# Stepwise edits to a nanobody against a winged helix-turn-helix regulator

The target is a winged helix-turn-helix transcriptional regulator from Halobacteria.

Target sequence, possibly a single domain: MNQSTDAVADLAPSAKLVYKVLEHHGQLTQKQIAEESLLPARTVRHALSELEDVDAVDERIHFADARQRLYELN

Starting nanobody (VHH), numbered sequentially along the chain: DVQLVESGGGSVQAGGSLRLSCAASGRTGSLTVMAWFRQAPGKEREFVVAILLSYGLASYADSVKGRFTISVDNAKDTVYLQMNSLKPEDTAVYYCAAATRVSPNGPGITYWGLGTQVTVSS

Predicted starting complex, target first:
């Protein structure tokens, strides 16, 4: 079942927008998501939390800078 | 290599409407998102709305939801901001912004217009 896509349809517009940005770009940091979406950083963080709650994205450690996280669709 | 030109600003009474335009030119085929920001005197620039150009999916700031509507004319590489039920607190310079990424692992590029003044009188 492609539950992530169905669950994302019920989320806020900002979460849907971030989902589409990740779909287009693959892996991005929070900063890169904000750059690509033009959404405020707080809005991006909330959008990612909504996406994580429905298992639509994974968070990974950024090897080059461990203070950053990479996000990608499941 | 992308230029953004805003138009449509002006003065209106509270409760009035204005329609802003942002025309993009240059290498516009790589743009994926456009947005409006605004800056009132003595305040920081604040987000108004962003839209994914291909999908028409928009996300608005809470302060403008239900009053402002963004739309896209892909044939002219232009976005519009319809501003209804304007309030004095909407007074600001409105800036168009657009974003793209030239390299998968590089920083994104954000393009900005010069802005258009909107003044809403009591």
């Amino acid at each position: 079942m492609n539950q992530s896509t169905d669950a994302v349809a019920d989320l806020a517009p900002s979460a849907k927008l971030v989902y589409k940005v990740l779909e287009h770009h693959g892996q991005l940091t929070q900063k890169q998501i904000a750059e690509e979406s033009l959404l405020p950083a707080r809005t991006v963080r909330h959008a990612l939390s909504e996406l994580e709650d429905v298992d639509a994205v994974d968070e990974r450690i950024h090897f080059a800078d461990a203070r950053q996280r990479l996000y990608e669709l499941n | 290599d992308v230029q953004l030109v805003e138009s449509g600003g002006g003065s209106v009474q509270a409760g009035g409407s204005l329609r802003l335009s942002c025309a993009a030119s240059g290498r516009t085929g790589s743009l994926t998102v456009m947005a409006w920001f605004r800056q009132a005197p003595g305040k920081e620039r604040e987000f108004v709305v962003a839209i994914l150009l291909s999908y028409g999916l928009a996300s608005y700031a809470d302060s403008v939801k239900g009053r402002f509507t963004i739309s896209v004319d892909n044939a002219k590489d232009t976005v519009y901001l319809q501003m209804n039920s304007l309030k004095p607190e909407d007074t600001a310079v409105y800036y168009c912004a657009a974003a793209t990424r030239v390299s998968p692992n590089g920083p994104g590029i954000t393009y900005w217009g010069l802005g258009t003044q909107v003044t809403v009188s009591s």

Every structure and binding outcome described here is predicted by computation rather than measured.

Round 1. The starting design is the first reference. Ser59Met lengthens a CDR2 residue that rests against target Pro13 and Ser14. Against the target, this form is predicted to perform worse than the reference. Met59 keeps target Ser14, loses Pro13 and reaches Leu39 and Thr43, while binder Arg101 gains a hydrogen bond to target His25. The extra reach apparently fails to replace the close fit of serine.

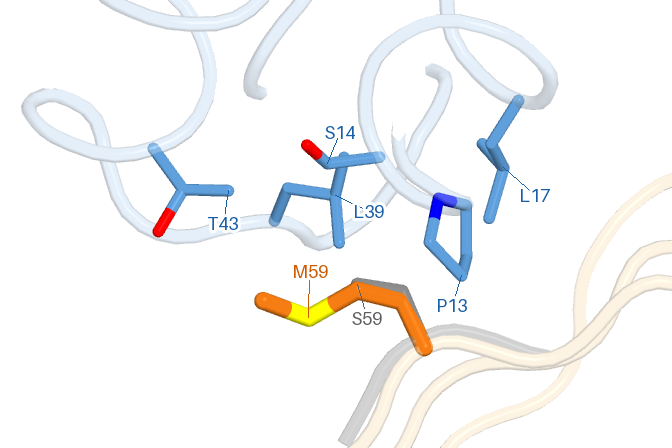
Ser59Met with target Pro13, Ser14, Leu39 and Thr43, showing the old side chain in gray, the new in orange and target residues in blue. These views use one predicted model apiece and draw its polar contacts as dashes; a bond that most other predictions lack is treated as absent in the text.

Round 2. Met34Ile alters a CDR1 residue that only grazes target Leu38. The predicted consequence for complex formation is a large loss. The variant has no reliable placement on the target. So slight a contact does not explain this; the position usually faces the nanobody core, where branching might disturb its neighbors.

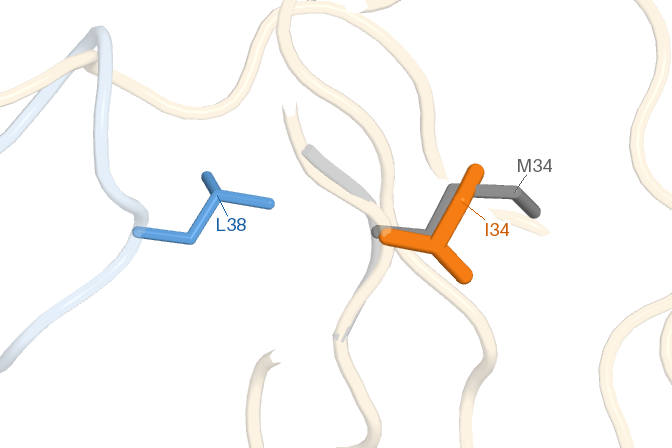
Met34Ile laid onto the reference pose, beside target Leu38.

Round 3. Leu52Asp+Ile109Tyr changes a CDR2 leucine lying against target Leu17 and Lys20, and a CDR3 isoleucine without lasting target contact. The binder with both edits is predicted to underperform the reference by far. No dependable binding geometry emerges. Placing a charge against target Leu17 is a plausible cost, but the two edits cannot be separated.

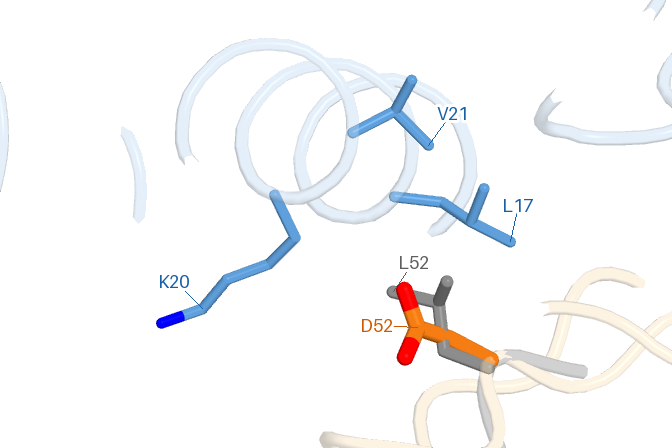
Leu52Asp laid onto the reference pose, with target Leu17, Lys20 and Val21.

Round 4. Leu57Glu puts an acid in CDR2, where leucine contacts target Lys16 and Leu17. In the model, the edit likely disfavors complex formation. The glutamate's contacts are uncertain. Although lysine could offer a salt bridge, this patch probably suits nonpolar contact with the leucine and the lysine's hydrocarbon stem.

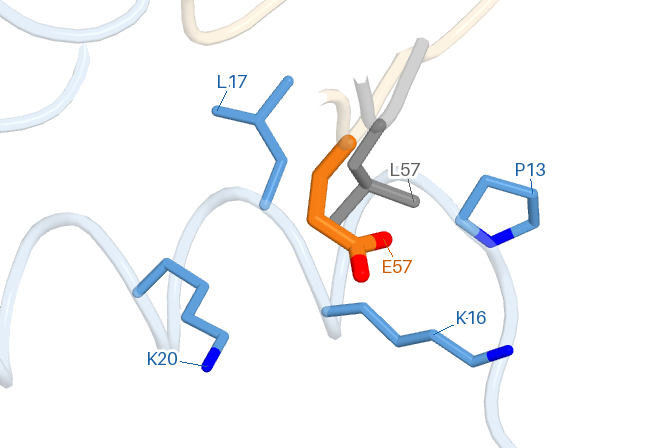
Leu57Glu with target Pro13, Lys16, Leu17 and Lys20.

Round 5. Arg101His shortens a CDR3 residue that leans on target His25. By the model's reckoning, the variant is a much weaker binder than the reference. Its position on the target is unresolved. Histidine may lack the reach or the positive charge needed near target Glu35 and Glu36.

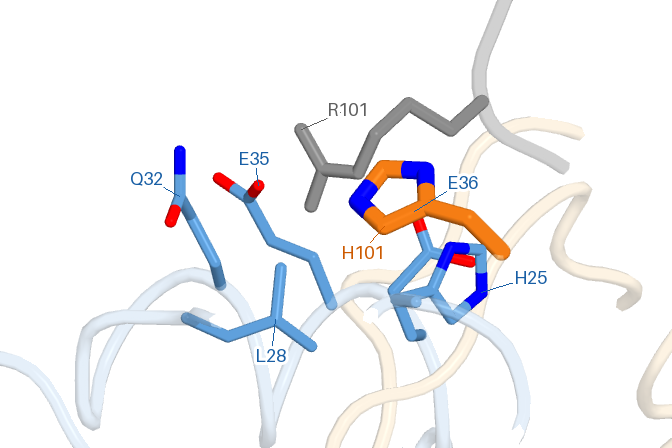
Arg101His laid onto the reference pose, with target His25, Glu35 and Glu36.

Round 6. Gly108Asp replaces a CDR3 glycine whose backbone forms a hydrogen bond with target Glu35. Against the target, this form is predicted to perform far worse than the reference. The model settles on no clear complex. Repulsion between the aspartate and target Glu35 and Glu36 is a likely cause.

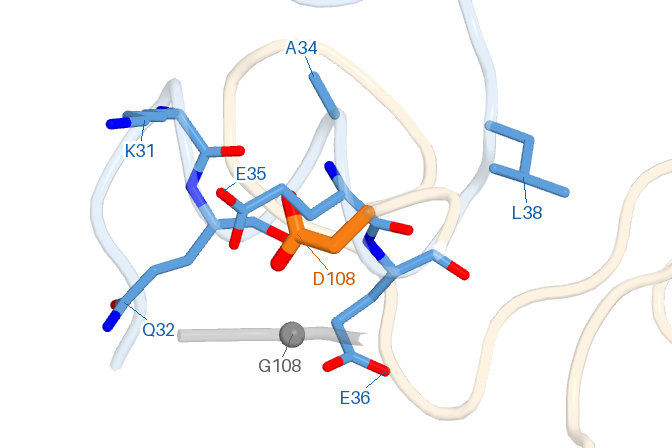
Gly108Asp laid onto the reference pose, with target Gln32, Glu35 and Glu36.

Round 7. Val33Asp introduces a charge in CDR1, where valine sits against target Ser37 and Leu38. The computed effect on complex formation is a large loss. No contacts can be assigned with confidence. A carboxylate here would probably shed water without finding a compensating positive partner.

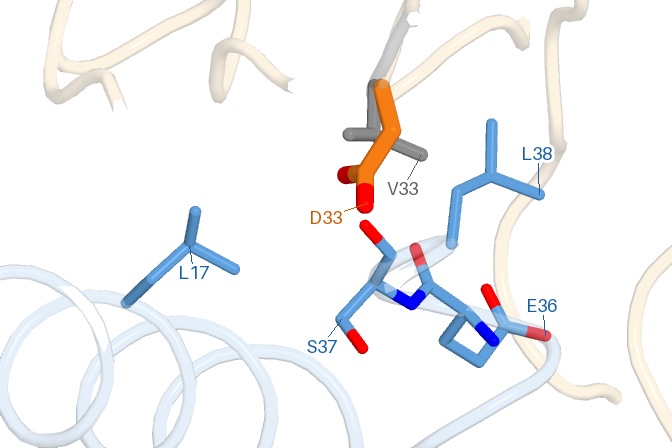
Val33Asp laid onto the reference pose, with target Glu36, Ser37 and Leu38.

Round 8. Ser59Asp+Gly108Ala changes both the serine beside target Pro13 and Ser14 and the glycine bonded to target Glu35. The binder with this pair is expected to fall far short of the reference. Its placement is uncertain. The aspartate may fit poorly, or the added methyl may restrict CDR3; neither effect is isolated.

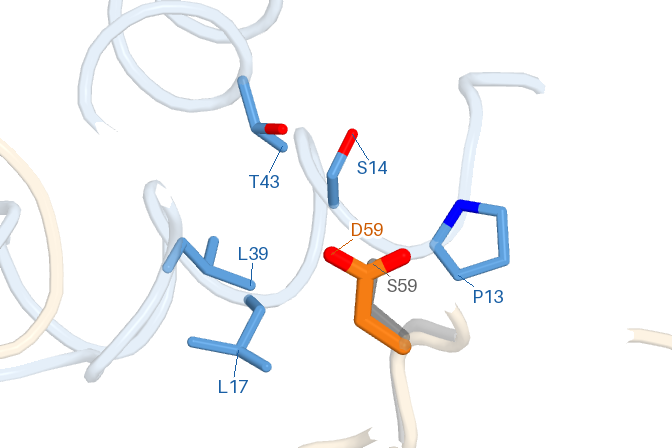
Ser59Asp laid onto the reference pose, with target Pro13, Ser14 and Leu39.

Round 9. Ser59Trp puts the largest side chain where serine meets target Pro13 and Ser14. The edit is predicted to disfavor complex formation strongly. No convincing bound arrangement appears. As with methionine, the result suggests limited room at the start of this target helix.

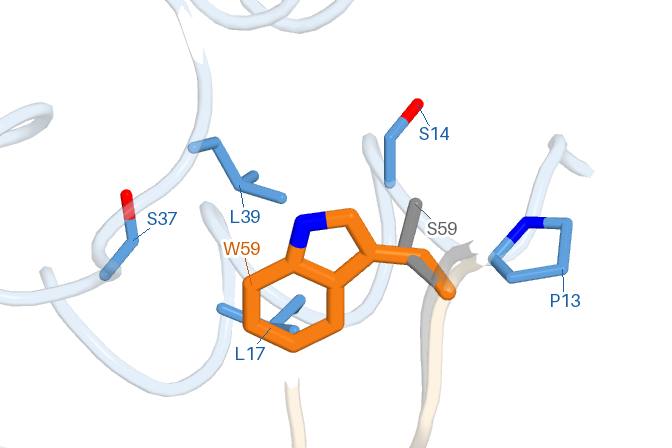
Ser59Trp laid onto the reference pose, with target Pro13, Ser14, Leu17 and Leu39.

Round 10. Leu57His substitutes a polar ring for the leucine on target Lys16 and Leu17. The model rates the variant a much weaker binder than the reference. The ring's contacts cannot be established. Like glutamate, histidine probably covers this patch less well than an aliphatic side chain.

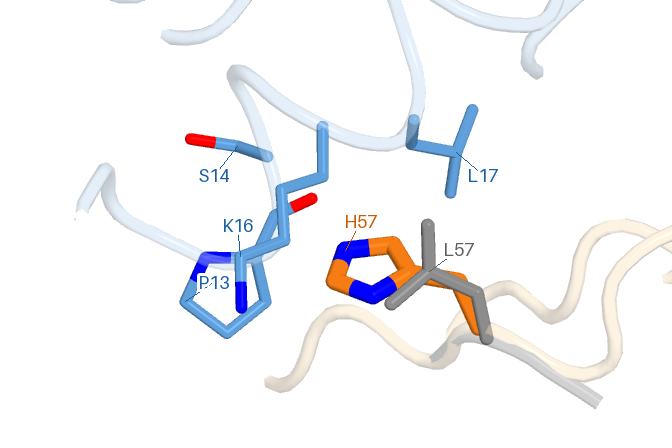
Leu57His laid onto the reference pose, with target Pro13, Lys16 and Leu17.

Round 11. Ser59Thr adds a methyl group to the serine touching target Pro13 and Ser14. Against the target, this form is computed to perform worse than the reference. Its binding geometry is in doubt. Because the hydroxyl is retained, the loss suggests that even a small branch is awkward here.

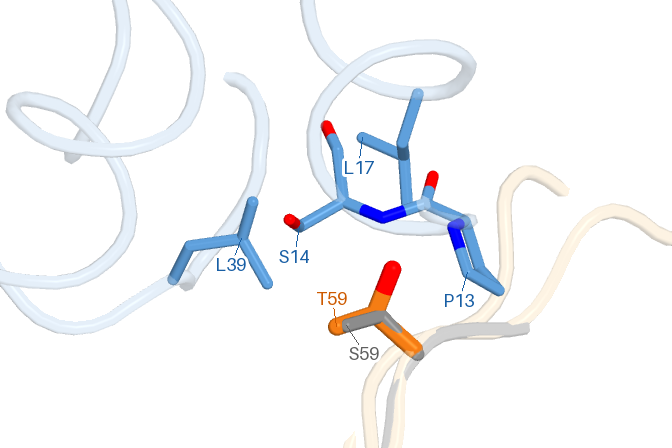
Ser59Thr with target Pro13, Ser14, Leu17 and Leu39.

Round 12. Leu57Thr places a shorter, more polar residue where leucine covers target Lys16 and Leu17. The predicted result for complex formation is a large loss. The variant cannot be placed reliably. All three replacements at this position are consistent with a need for leucine's nonpolar bulk.

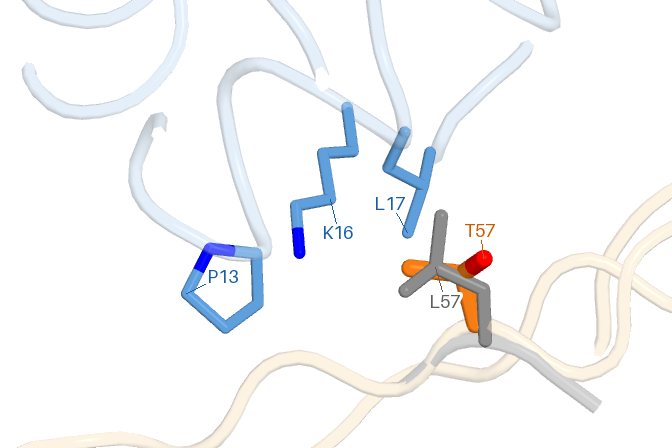
Leu57Thr laid onto the reference pose, with target Pro13, Lys16 and Leu17.

Round 13. Ile109Val removes one carbon from a CDR3 residue that has no persistent contact with the target. The binder with this edit is predicted to outbind the reference, and becomes the new reference. Val109 also lacks a steady partner, so its contacts do not explain the gain. An indirect effect on the shape of CDR3 is possible.

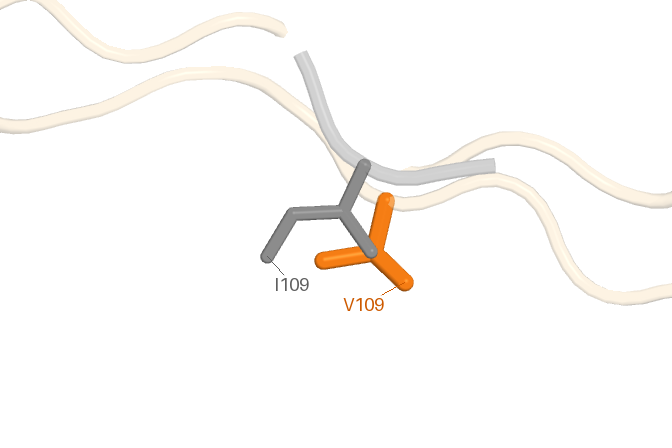
Ile109Val, with no target residue near enough to be drawn.

Round 14. Val33Met lengthens the CDR1 side chain that adjoins target Ser37 and Leu38. According to the model, the edit strongly disfavors complex formation. No well-defined complex results. Methionine preserves nonpolar character, so the difficulty is probably its length or its lack of valine's compact branch.

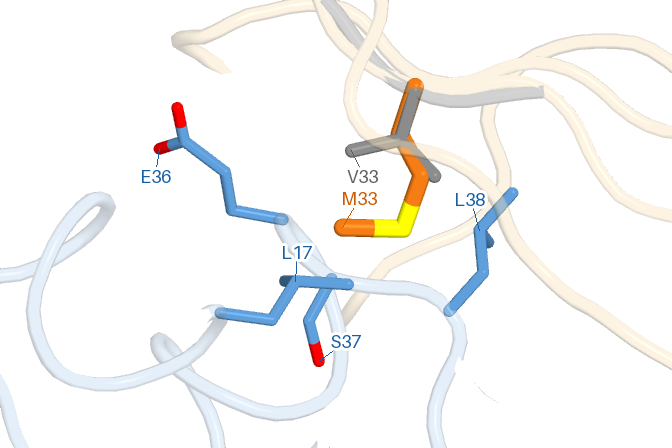
Val33Met laid onto the reference pose, with target Leu17, Ser37 and Leu38.

Round 15. Leu57Thr+Thr110Asp changes the leucine that now touches target Pro13, Lys16 and Leu17, and a CDR3 threonine that brushes target Leu38. By the model's reckoning, the variant is a far weaker binder than the reference. Its contacts remain undetermined. Leu57Thr was damaging alone in round 12 and could account for the loss, leaving the effect of Thr110Asp unknown.

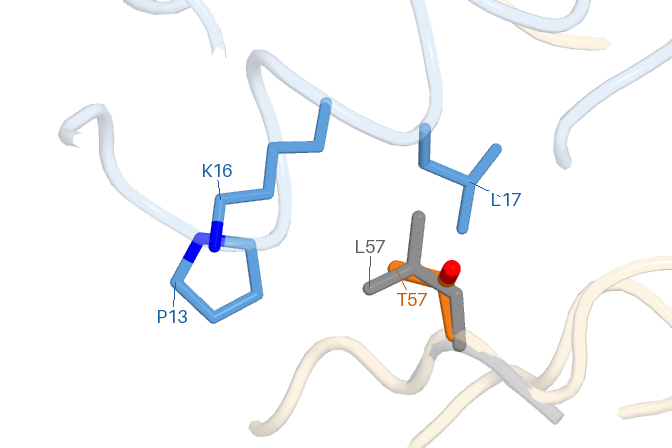
Leu57Thr laid onto the reference pose, beside target Pro13, Lys16 and Leu17.

Round 16. Val102Arg+Gly108Ser alters two CDR3 positions. In the current reference, Val102 forms backbone hydrogen bonds to target His25 and Glu36 and lies against Gln32 and Glu36, while binder Gly108 no longer has a steady partner. Against the target, this form is predicted to perform better than the reference, and both edits are carried forward. Ser108 forms a hydrogen bond to target Glu36, whereas Arg102 holds no lasting contact. The new bond and a positive charge near an acidic surface may both help, but this round cannot apportion the credit.

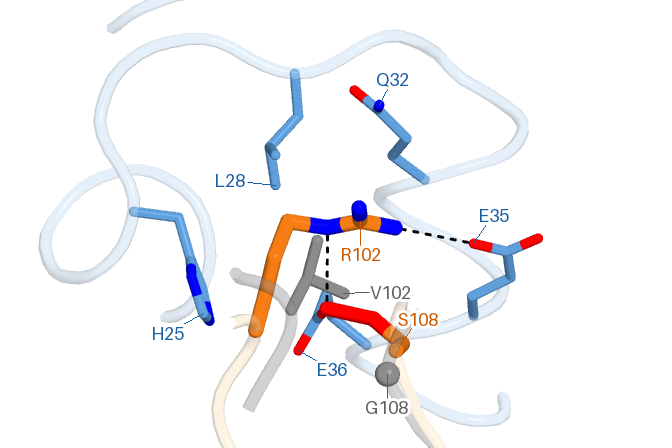
Val102Arg+Gly108Ser with target His25, Gln32, Glu35 and Glu36.

Round 17. Arg102Val restores valine in place of the arginine, which has no steady target contact, while retaining Ser108. The modelled consequence for complex formation is a loss, so Arg102 stays. Val102 finds no stable partner either; binder Ser108 loses its bond to target Glu36, and binder Ser59 loses contact with target Pro13. Arginine therefore appears to contribute in this background, perhaps through longer-range attraction or by positioning the loop.

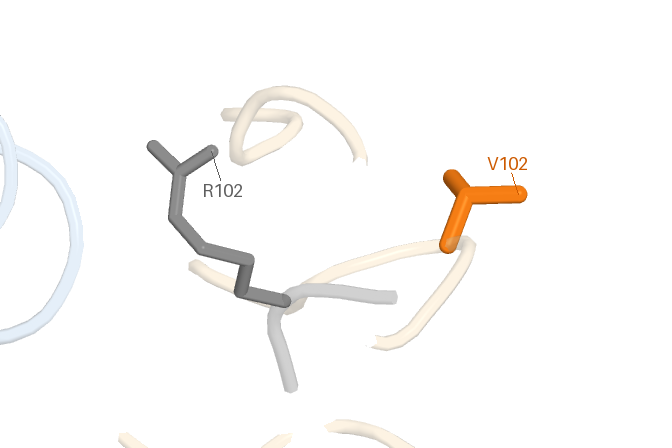
Arg102Val, with the earlier binder laid onto the new pose and no target residue near enough to be drawn.

Round 18. Gly106Ser adds a side chain at a CDR3 position without regular target contact. The binder with this edit is predicted to roughly match the reference, which is kept unchanged. Ser106 likewise makes no steady contact, suggesting that the loop accommodates a small side chain here without benefit.

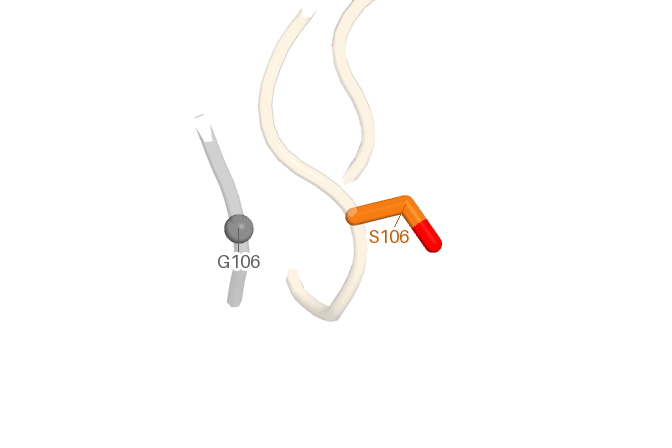
Gly106Ser, with no target residue near enough to be drawn.

Round 19. Val33Thr exchanges a methyl for a hydroxyl on the valine against target Ser37 and Leu38. In the model, the edit likely favors complex formation, and it is retained. Thr33 keeps both contacts and adds a hydrogen bond to the backbone of target Glu36. Binder Thr32 and Ala99 gain contact with that glutamate, and binder Leu52 with target Leu17, although binder Ser108 loses its hydrogen bond to target Glu36. Unlike aspartate or methionine, threonine preserves valine's shape, which probably lets it add a polar bond without spoiling the fit.

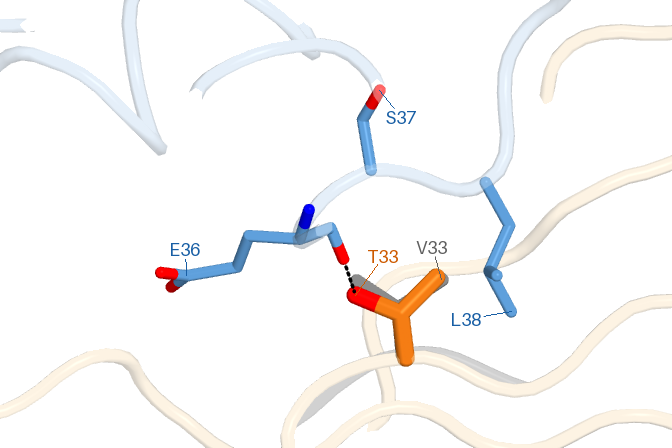
Val33Thr with target Glu36, Ser37 and Leu38.

The best design overall is Val33Thr+Val102Arg+Gly108Ser+Ile109Val. It is predicted to bind far better than the starting nanobody, and its interface is modelled with confidence.

Final sequence: DVQLVESGGGSVQAGGSLRLSCAASGRTGSLTTMAWFRQAPGKEREFVVAILLSYGLASYADSVKGRFTISVDNAKDTVYLQMNSLKPEDTAVYYCAAATRRSPNGPSVTYWGLGTQVTVSS

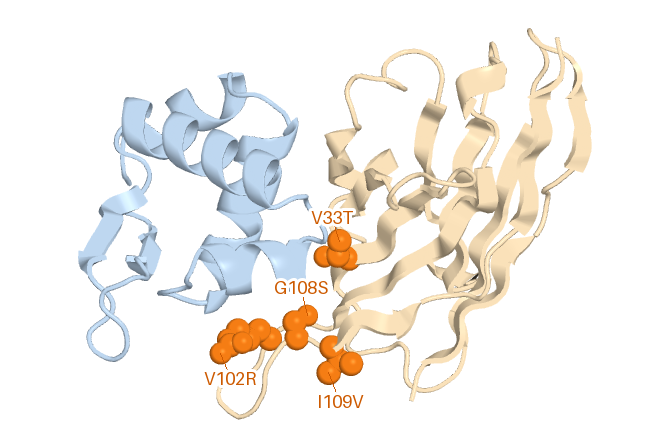
The whole final complex, with the target in pale blue, the binder in pale orange and side chains that differ from the start as orange spheres.

The predictions favor a binder that covers the target's nonpolar surfaces closely. Binder Leu52 and Leu57 lie over target Leu17 and the adjacent Lys20 and Lys16, with leucine preferred at 57 over every polar replacement tried. Binder position 59 favors a small, unbranched serine beside target Pro13 and Ser14. Binder Ala35, Ala99 and Phe47 cover target Leu38 to Pro40, and binder Tyr55 meets target Lys20 and His24, although these four binder positions were never varied.

Around target Glu35 and Glu36, the predictions favor compact, neutral hydroxyl groups with positive charge nearby: threonine at binder position 33, and serine at 108 together with arginine at 102. In the final model, Arg102 touches target Gln32 and bonds through its backbone to target Glu36. Binder position 101 favors arginine over histidine, and ends up hydrogen-bonded to target His24. Away from direct contact, valine is preferred to isoleucine at binder position 109. The binder changes to avoid, on these predictions, are acids at 33, 57 or 108, extra bulk at 33 or 59, and isoleucine in place of Met34.